Researcher: The target is the head-tail connector protein from Bacillus mycoides: MKDMLLQDVKSRLRITWDDEDAQLIKTIERGKAYLQNLCGTSFSFEQEDQVKQLLIERCRYEYNNALEDFEKNFRGELQRFIIDAALKERSKNETIQRNIS

The starting antibody Fv, numbered sequentially along each chain (its residues carry H: or L:, the target's no prefix), is: VH: EVKLHQSGAELVNPGASVKISCKAPGYTFTGGFMEWVKQRPGHGLEWIGEIKSGKGKTNYNEKFKDKATFTADTSSNTAYMQLSSLTSDDSAVYYCAKIEPGYWGQGTTVTVSS VL: DIELTQSPSSMYASLGERVTITCKASQDVSKYLNWFQQKPGKSPKTLIYHTSKLADGVPSRFSGSGSGQDYSLIISSLEFEDMGIYYCLQDKSAPLTFGGGTKLELK

Predicted structure:
């Protein structure tokens, strides 16, 4: 079975072996939880977008034992991500309110 | 400033081998790949390959896979590159590097006598 | 292999001048592009990694930008210590490849 996200992470990390796949899948799951918790919303992580790029980079930092540096090095990107997600939620809520009323 | 410390210059005979060391701080050594790079005039910078120290996993540039062999010793936080069957084309400065966060060794000059 | 083409190959600039050096990749490198400086007889010093991330100890006058195949290194106000050769390096895919360099000389 192809896991496209696992393959994308392995490609970024230049991992050509398979014996760490279980570890990498857990790293991916932790990254998804982190990003979704920051915004209070869910993402598919299937599109080539900001949230997928942030996930891949967080996985790289964790795999390389540098996770404590991720937020520092990606502060600007994370701030934009949080703001963009909040604006998108606001737009959805305004559309829902308009349709109900 | 240099975070990676390489072994000293080598003057060697054709056909011999040389082993270059690259020592890093522990947390630097275990994260990511150690890269090996060749530099000489007229040929620019060439990536030789890389090793993931804790796993012993390697990726070689096809051009160098019969020339270079990477090893690592996690107990001493030291990566090694052995160059075999030396010719004058192997005379160069060799660097170890960590692409992120961007550390380079001071370089090791290898001179193959004619 | 991904080829990196730097422009210009050499240039002269004055103190305080804004300097731009470009690196064009033969295919998309997805922001996995790095910049380093090398002075004669010295080892390389990384300036920028992942397109725009400033390496530790690098002055804030250095910045990077770009996406896809087109990337730039910018020095906002040139200082005397900035003379040397600048290289781009892609780490999107193996083999890792380097630009041909840009020699920056003071007028």
């Amino acid at each position: 079975m192809k896991d496209m996200l696992l393959q994308d992470v392995k490609s970024r990390l230049r991992i050509t072996w398979d014996d760490e796949d279980a570890q990498l899948i857990k790293t991916i799951e932790r990254g998804k939880a982190y990003l979704q918790n920051l915004c209070g919303t869910s993402f598919s992580f299937e599109q080539e977008d900001q949230v997928k790029q942030l996930l891949i980079e967080r996985c790289r930092y964790e795999y390389n034992n540098a996770l404590e540096d991720f937020e520092k090095n990606f502060r600007g990107e994370l701030q934009r991500f949080i703001i963009d997600a909040a604006l998108k939620e606001r737009s959805k809520n305004e559309t829902i309110q308009r349709n109900i009323s | 400033e240099v975070k990676l410390h390489q072994s000293g210059a080598e003057l060697v005979n054709p056909g011999a081998s040389v082993k270059i060391s690259c020592k890093a701080p522990g947390y630097t050594f275990t994260g990511g790949f150690m890269e090996w790079v060749k530099q000489r005039p007229g040929h620019g910078l060439e990536w030789i390959g890389e090793i993931k120290s804790g796993k012993g996993k390697t990726n070689y540039n096809e051009k160098f896979k019969d020339k270079a062999t990477f090893t690592a010793d996690t107990s001493s936080n030291t990566a090694y590159m052995q160059l075999s069957s030396l010719t004058s084309d192997d005379s160069a400065v060799y660097y170890c590097a960590k692409i992120e966060p961007g550390y380079w060794g001071q370089g090791t000059t290898v001179t193959v006598s004619s | 292999d991904i080829e990196l083409t730097q422009s210009p190959s050499s240039m002269y600039a004055s103190l305080g001048e804004r300097v731009t050096i470009t690196c064009k990749a033969s295919q998309d490198v997805s922001k996995y592009l790095n910049w380093f400086q090398q002075k004669p007889g010295k080892s390389p010093k990384t300036l920028i990694y992942h397109t725009s991330k400033l390496a530790d100890g690098v002055p804030s006058r250095f910045s990077g930008s770009g996406s896809g195949q087109d990337y730039s290194l910018i020095i906002s106000s040139l200082e005397f210590e900035d003379m040397g050769i600048y290289y781009c390096l892609q780490d999107k895919s193996a083999p890792l490849t380097f630009g041909g360099g840009t020699k920056l000389e003071l007028k």

Modeller: Every structure and effect on binding here comes from computation, not experiment.

Researcher: Is it true that H:K55R/L:Y32N would leave binding unaffected?

Modeller: Yes, predicted binding is essentially unaffected. In CDR-H2, H:Arg55 keeps the lysine's salt bridge to target Glu20. In CDR-L1, the shorter L:Asn32 still reaches Arg12 but loses the tyrosine's hydrogen bonds to Gln53 and Glu57. The starting design remains the parent sequence.

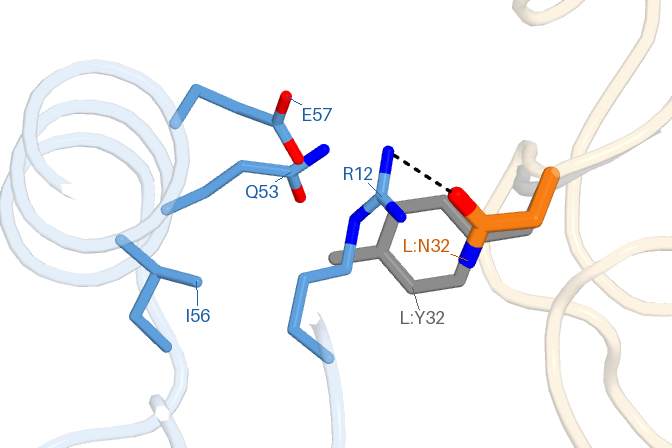
L:Y32N beside Arg12, Gln53 and Glu57, with the old side chain gray, the new one orange and target residues blue. Only one of the repeated predictions is pictured each time, with dashes for its possible hydrogen bonds; only those that persist from model to model count as bonds in the text.

Researcher: Does H:F33I/H:N59R reduce binding?

Modeller: Yes, it reduces predicted binding. H:Phe33 in CDR-H1 lies against target Arg14 and Trp17, and H:Asn59 in CDR-H2 hydrogen-bonds to the Arg14 backbone. The design has no reliable pose, so losing the ring and adding a positive charge near Arg14 are only possible causes. Neither change is kept.

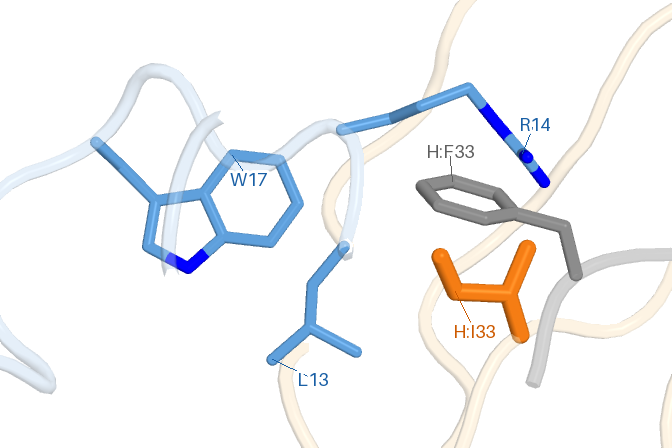
H:F33I with target Leu13, Arg14 and Trp17.

Researcher: With H:G31T/H:K52R, would the complex be more or less stable?

Modeller: About equally stable, as modelled. H:Thr31 in CDR-H1 only grazes target Asn64, like the glycine. H:Arg52 in CDR-H2 keeps the lysine's packing on Tyr63 and adds a hydrogen bond to Asn64, but the pair brings no net gain and is set aside.

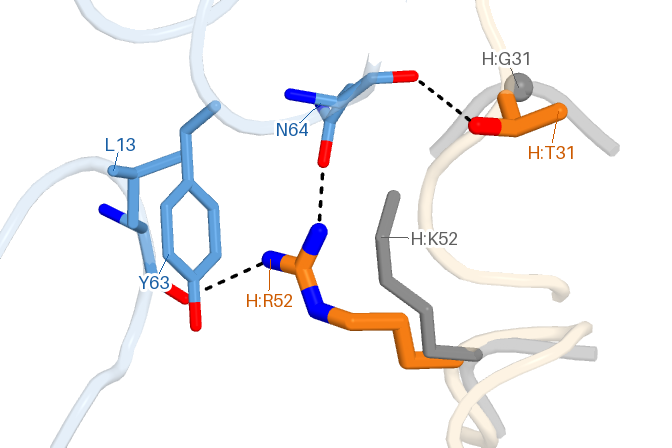
H:G31T/H:K52R near target Tyr63 and Asn64, with the old binder laid onto the new pose.

Researcher: Does H:K55N/H:K57D hurt binding?

Modeller: Yes, it hurts predicted binding badly. In the parent sequence, H:Lys55 pairs with target Glu20 and H:Lys57 rests on Trp17. No dependable pose emerges, but removing positive charges and bringing an aspartate toward Asp19 and Glu20 could cause repulsion. The parent sequence stands.

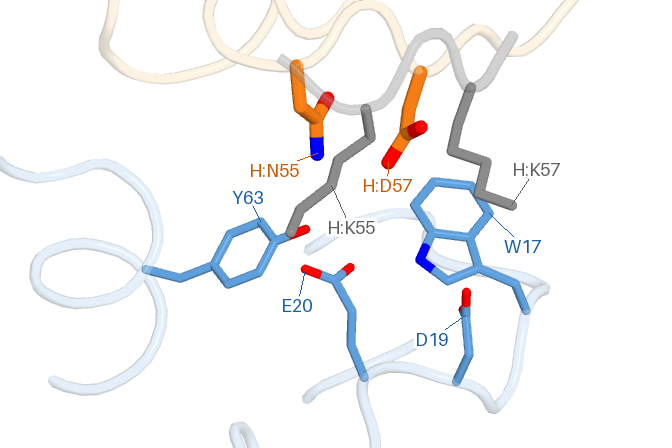
H:K55N/H:K57D with target Trp17, Asp19 and Glu20.

Researcher: True or false: H:K52Q/L:K53S would boost affinity.

Modeller: False; predicted affinity goes down, and the pair is dropped. H:Lys52 packs on target Tyr63, while L:Lys53 in CDR-L2 contacts the Asn73 backbone, Phe74 and Glu77. With the new pose uncertain, the loss cannot be pinned on either change.

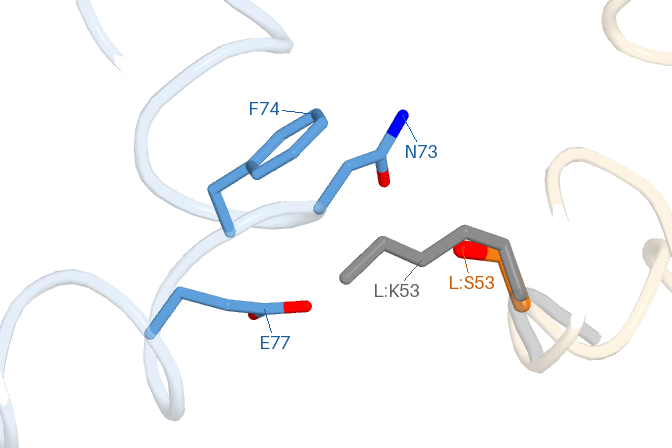
L:K53S near target Asn73, Phe74 and Glu77, with the variant laid onto the earlier pose.

Researcher: Would H:K52R alone leave binding unaffected?

Modeller: No, binding is predicted to rise. The lysine only packs on target Tyr63, whereas H:Arg52 also hydrogen-bonds to it and lies against Trp17. Its flat guanidinium group probably suits these aromatic neighbours. H:G31T may have masked the benefit earlier. This becomes the parent sequence.

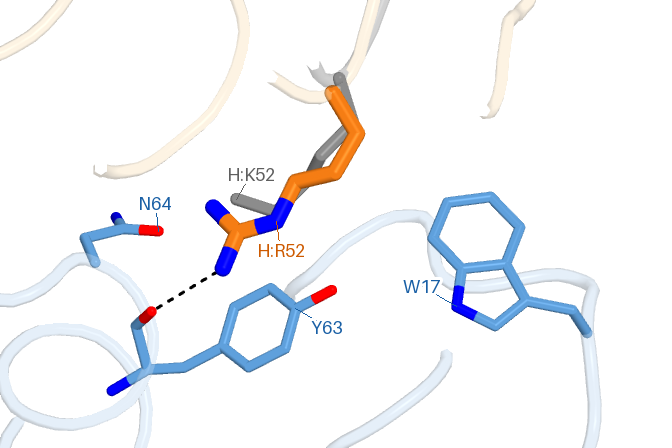
H:K52R with target Trp17, Tyr63 and Asn64.

Researcher: Does H:E100F/L:K53S reduce binding?

Modeller: No, it greatly increases predicted binding. In CDR-H3, H:Glu100 gives up its salt bridge to target Arg60, and H:Phe100 packs on Arg60, Tyr61 and Asn64. Nearby, H:Tyr27 gains contact with Asn65, and H:Pro101 with Ala66. L:Ser53 keeps the hydrogen bond to the Asn73 backbone but loses Phe74 and Glu77. Burying the ring plausibly helps, though neither change is isolated. Both join the parent sequence.

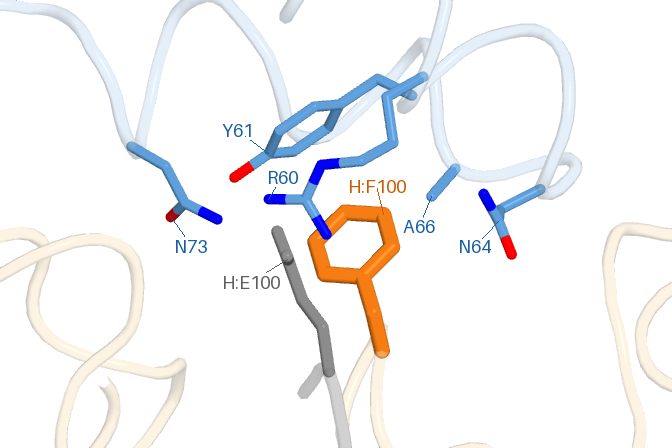
H:E100F with target Arg60, Tyr61, Asn64 and Ala66.

Researcher: If H:E50D/H:R52L went in, would the complex be more or less stable?

Modeller: Far less stable in the prediction, and differently posed. The shorter H:Asp50 in CDR-H2 keeps the salt bridge to target Arg14 but loses the packing there. H:Leu52 sits against Arg60, Tyr63 and Asn64, without the arginine's contact with Trp17, hydrogen bond to Tyr63 or salt bridge to Glu20. Either change could disturb the fit, and neither is retained.

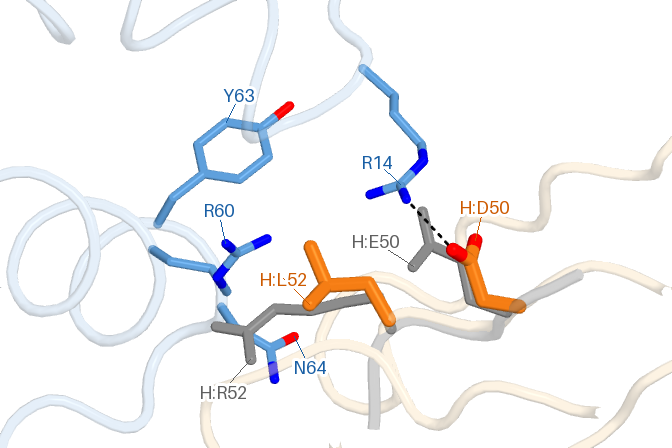
H:E50D/H:R52L near target Arg14, Arg60, Tyr63 and Asn64, with the old binder laid onto the new pose.

Researcher: Does H:G31W hurt binding?

Modeller: No, computed binding is essentially unchanged. H:Trp31 packs on target Asn64 and Asn65, which the glycine only brushes, but H:Tyr27 loses its hold on Asn65. The effects may cancel, and the glycine stays.

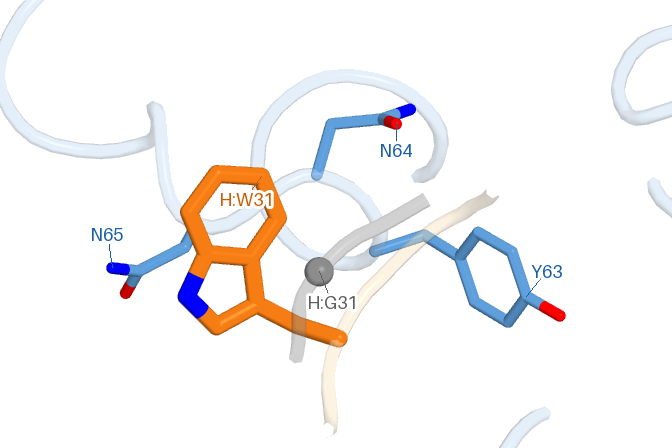
H:G31W with target Tyr63, Asn64 and Asn65.

Researcher: True or false: H:R52I/L:S53V would boost affinity.

Modeller: False; predicted affinity falls sharply and the pose shifts. H:Ile52 meets only target Asn64, giving up Trp17, Glu20 and Tyr63. L:Val53 loses the serine's hydrogen bond to Asn73. Every design lacking a basic residue at H:52 has fared worse, which suggests it matters, although each carries a second change. The parent sequence is unchanged.

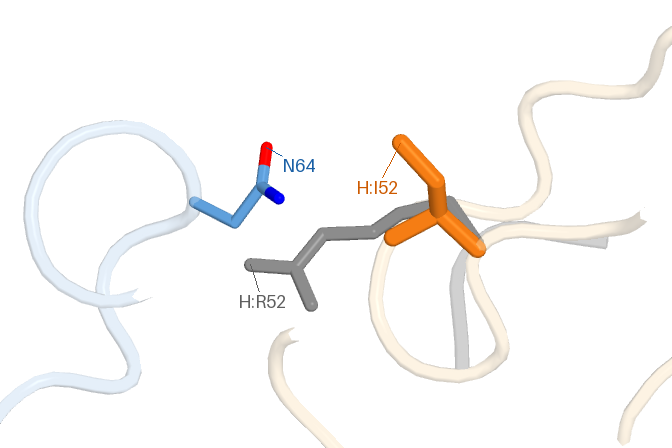
H:R52I near target Asn64, with the old binder laid onto the new pose.

Researcher: Is it true that L:Y49P would leave binding unaffected?

Modeller: Yes, essentially unaffected in the prediction. The framework residue L:Tyr49 only skims target Asn73 and the proline makes no lasting contact, so there seems little to lose. The tyrosine stays.

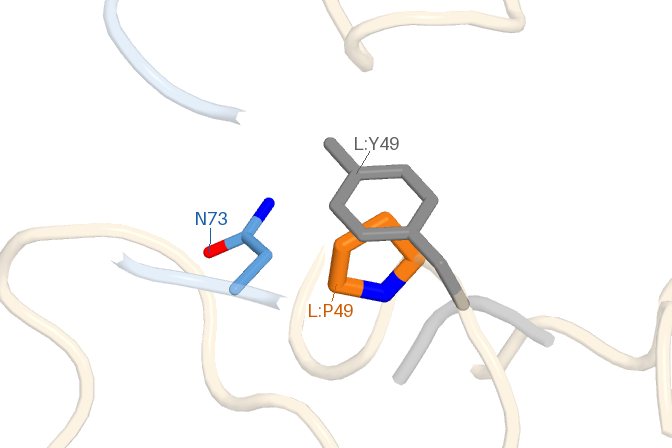
L:Y49P near target Asn73.

Researcher: Does H:F100W reduce binding?

Modeller: Yes, it reduces modelled binding. H:Trp100 covers target Arg60, Tyr61 and Asn64 as the phenylalanine does, but H:Tyr27 loses Asn65 and L:Tyr32 loses its hydrogen bond to Gln53. The larger ring may push neighbouring loops off the target, and it is not adopted.

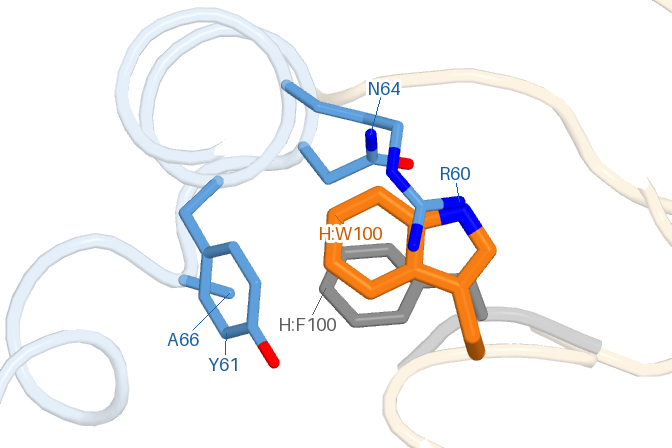
H:F100W with target Arg60, Tyr61, Asn64 and Ala66.

Researcher: With H:K57L/L:Y32E, would the complex be more or less stable?

Modeller: About equally stable, by prediction. H:Leu57 still packs on target Trp17 but trades a salt bridge with Asp19 for simple contact. L:Glu32 forms salt bridges to Arg12 and Arg60, yet loses the hydrogen bond to Gln53 and sits near the like-charged Glu57. Gains and costs appear to balance, so neither goes forward.

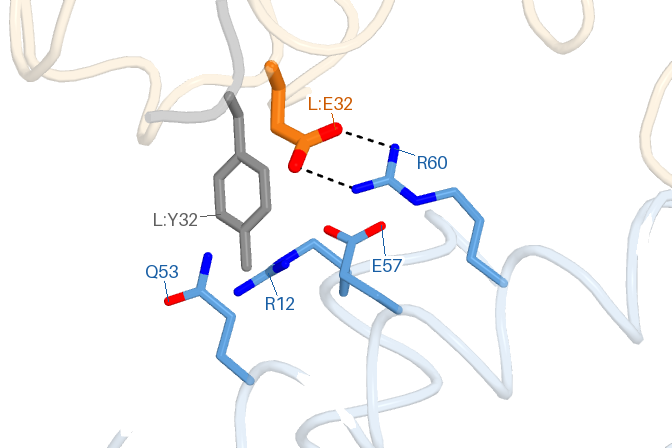
L:Y32E with target Arg12, Gln53, Glu57 and Arg60.

Researcher: Does H:F100L hurt binding?

Modeller: No, predicted binding holds. H:Leu100 keeps target Tyr61 and Asn64 and exchanges Arg60 for Ala66, which H:Pro101 lets go. A nonpolar side chain of moderate size seems sufficient, aromatic or not. The parent sequence keeps phenylalanine.

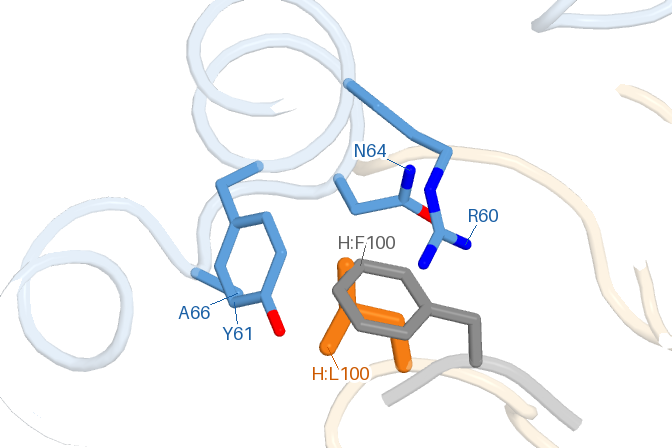
H:F100L with target Arg60, Tyr61, Asn64 and Ala66.

Researcher: True or false: H:F100Y would boost affinity.

Modeller: False; predicted affinity drops steeply. The pose shifts, and H:Tyr100 leaves target Arg60, Tyr61 and Asn64, merely grazing Arg12. H:Tyr27 and H:Asn59 lose contacts too. The site may have no room or partner for the added hydroxyl, which fits a preference for compact nonpolar groups. The change is discarded.

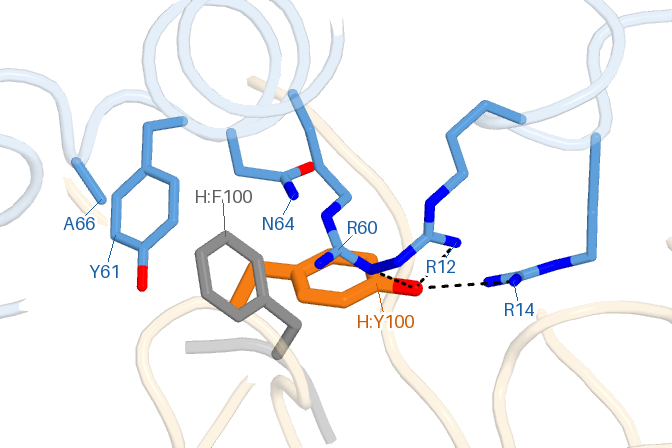
H:F100Y with target Arg12, Arg60, Tyr61 and Asn64.

Researcher: Would L:D91E leave binding unaffected?

Modeller: Yes, computed binding is about the same. In CDR-L3, L:Glu91 keeps the backbone hydrogen bond to target Arg12 and the salt bridge to Arg60, losing the salt bridge to Arg12. Either acid seems to suit this basic patch, and the aspartate remains.

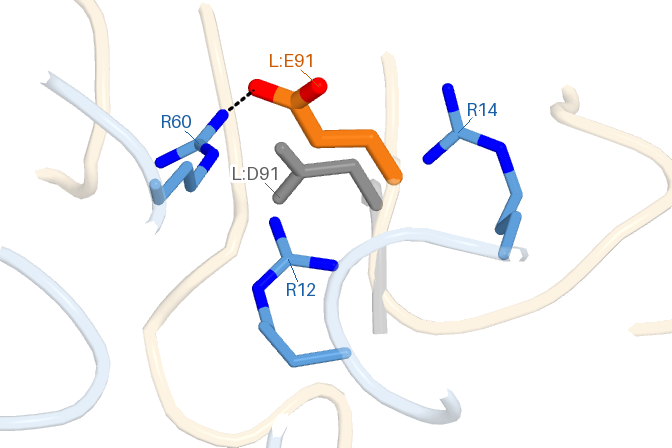
L:D91E with target Arg12, Arg14 and Arg60.

Researcher: Does H:T30V/H:F33Y reduce binding?

Modeller: No, predicted binding holds. In CDR-H1, H:Val30 loses the threonine's hydrogen bond to target Asn65. H:Tyr33 stays on Trp17, reaches Tyr63 and hydrogen-bonds to the backbone of Leu13 and Arg14. One change may offset the other, and neither is carried forward.

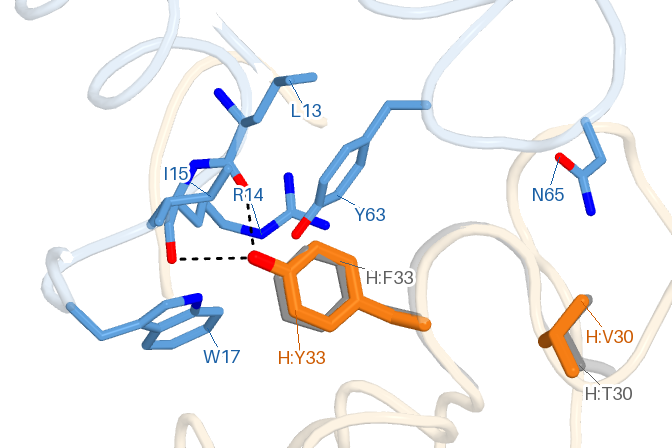
H:T30V/H:F33Y with target Leu13, Arg14, Trp17 and Asn65.

Researcher: If H:K55I/L:K92Y went in, would the complex be more or less stable?

Modeller: More stable, as predicted. H:Lys55 here just rests on target Glu20, while H:Ile55 also packs on Trp17. In CDR-L3, L:Lys92 has no lasting contact, whereas L:Tyr92 lies against Arg12 and hydrogen-bonds to it through the backbone. Added packing and less positive charge near Arg12 may both help, but the credit cannot be divided. Both changes are kept.

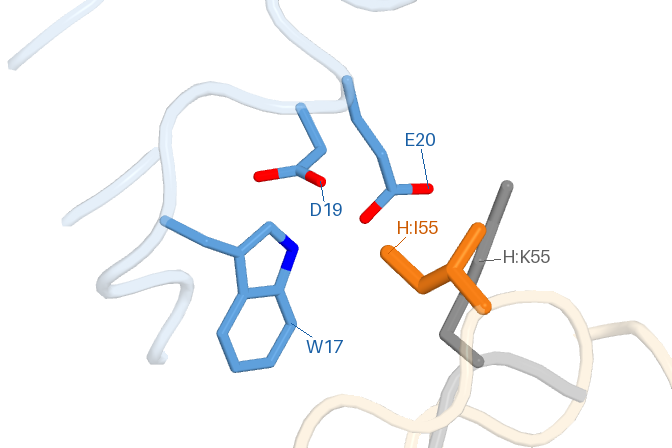
H:K55I with target Trp17, Asp19 and Glu20.

Researcher: Which design is best overall?

Modeller: That one, carrying H:K52R/H:K55I/H:E100F/L:K53S/L:K92Y. It is predicted to bind far better than the start, with a confidently modelled interface: VH: EVKLHQSGAELVNPGASVKISCKAPGYTFTGGFMEWVKQRPGHGLEWIGEIRSGIGKTNYNEKFKDKATFTADTSSNTAYMQLSSLTSDDSAVYYCAKIFPGYWGQGTTVTVSS VL: DIELTQSPSSMYASLGERVTITCKASQDVSKYLNWFQQKPGKSPKTLIYHTSSLADGVPSRFSGSGSGQDYSLIISSLEFEDMGIYYCLQDYSAPLTFGGGTKLELK

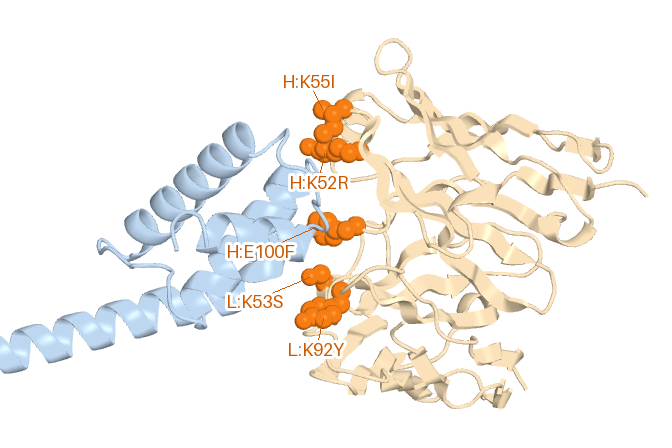
The final complex, with the target pale blue, the binder pale orange and side chains differing from the start as orange spheres.

Researcher: What does this target want from a binder?

Modeller: The predictions favor a compact nonpolar side chain at H:100, phenylalanine or leucine, against target Tyr61 and Asn64. They favor arginine at H:52, spanning Trp17, Glu20 and Tyr63, with an aromatic H:33 also covering Trp17. Isoleucine at H:55 and tyrosine at L:92 are favored as a pair, packing on Trp17 and Arg12. Acids face the target's arginines: H:Glu35 and H:Glu50 at Arg14, and L:Asp91 at Arg60. H:Asn59 holds the Arg14 backbone, while H:31, L:32 and L:49 appear tolerant.

The predictions argue against tryptophan and especially tyrosine at H:100. Less firmly, because those changes come in pairs, they argue against uncharged residues at H:52, isoleucine at H:33 with arginine at H:59, and making CDR-H2 more acidic beside target Asp19 and Glu20.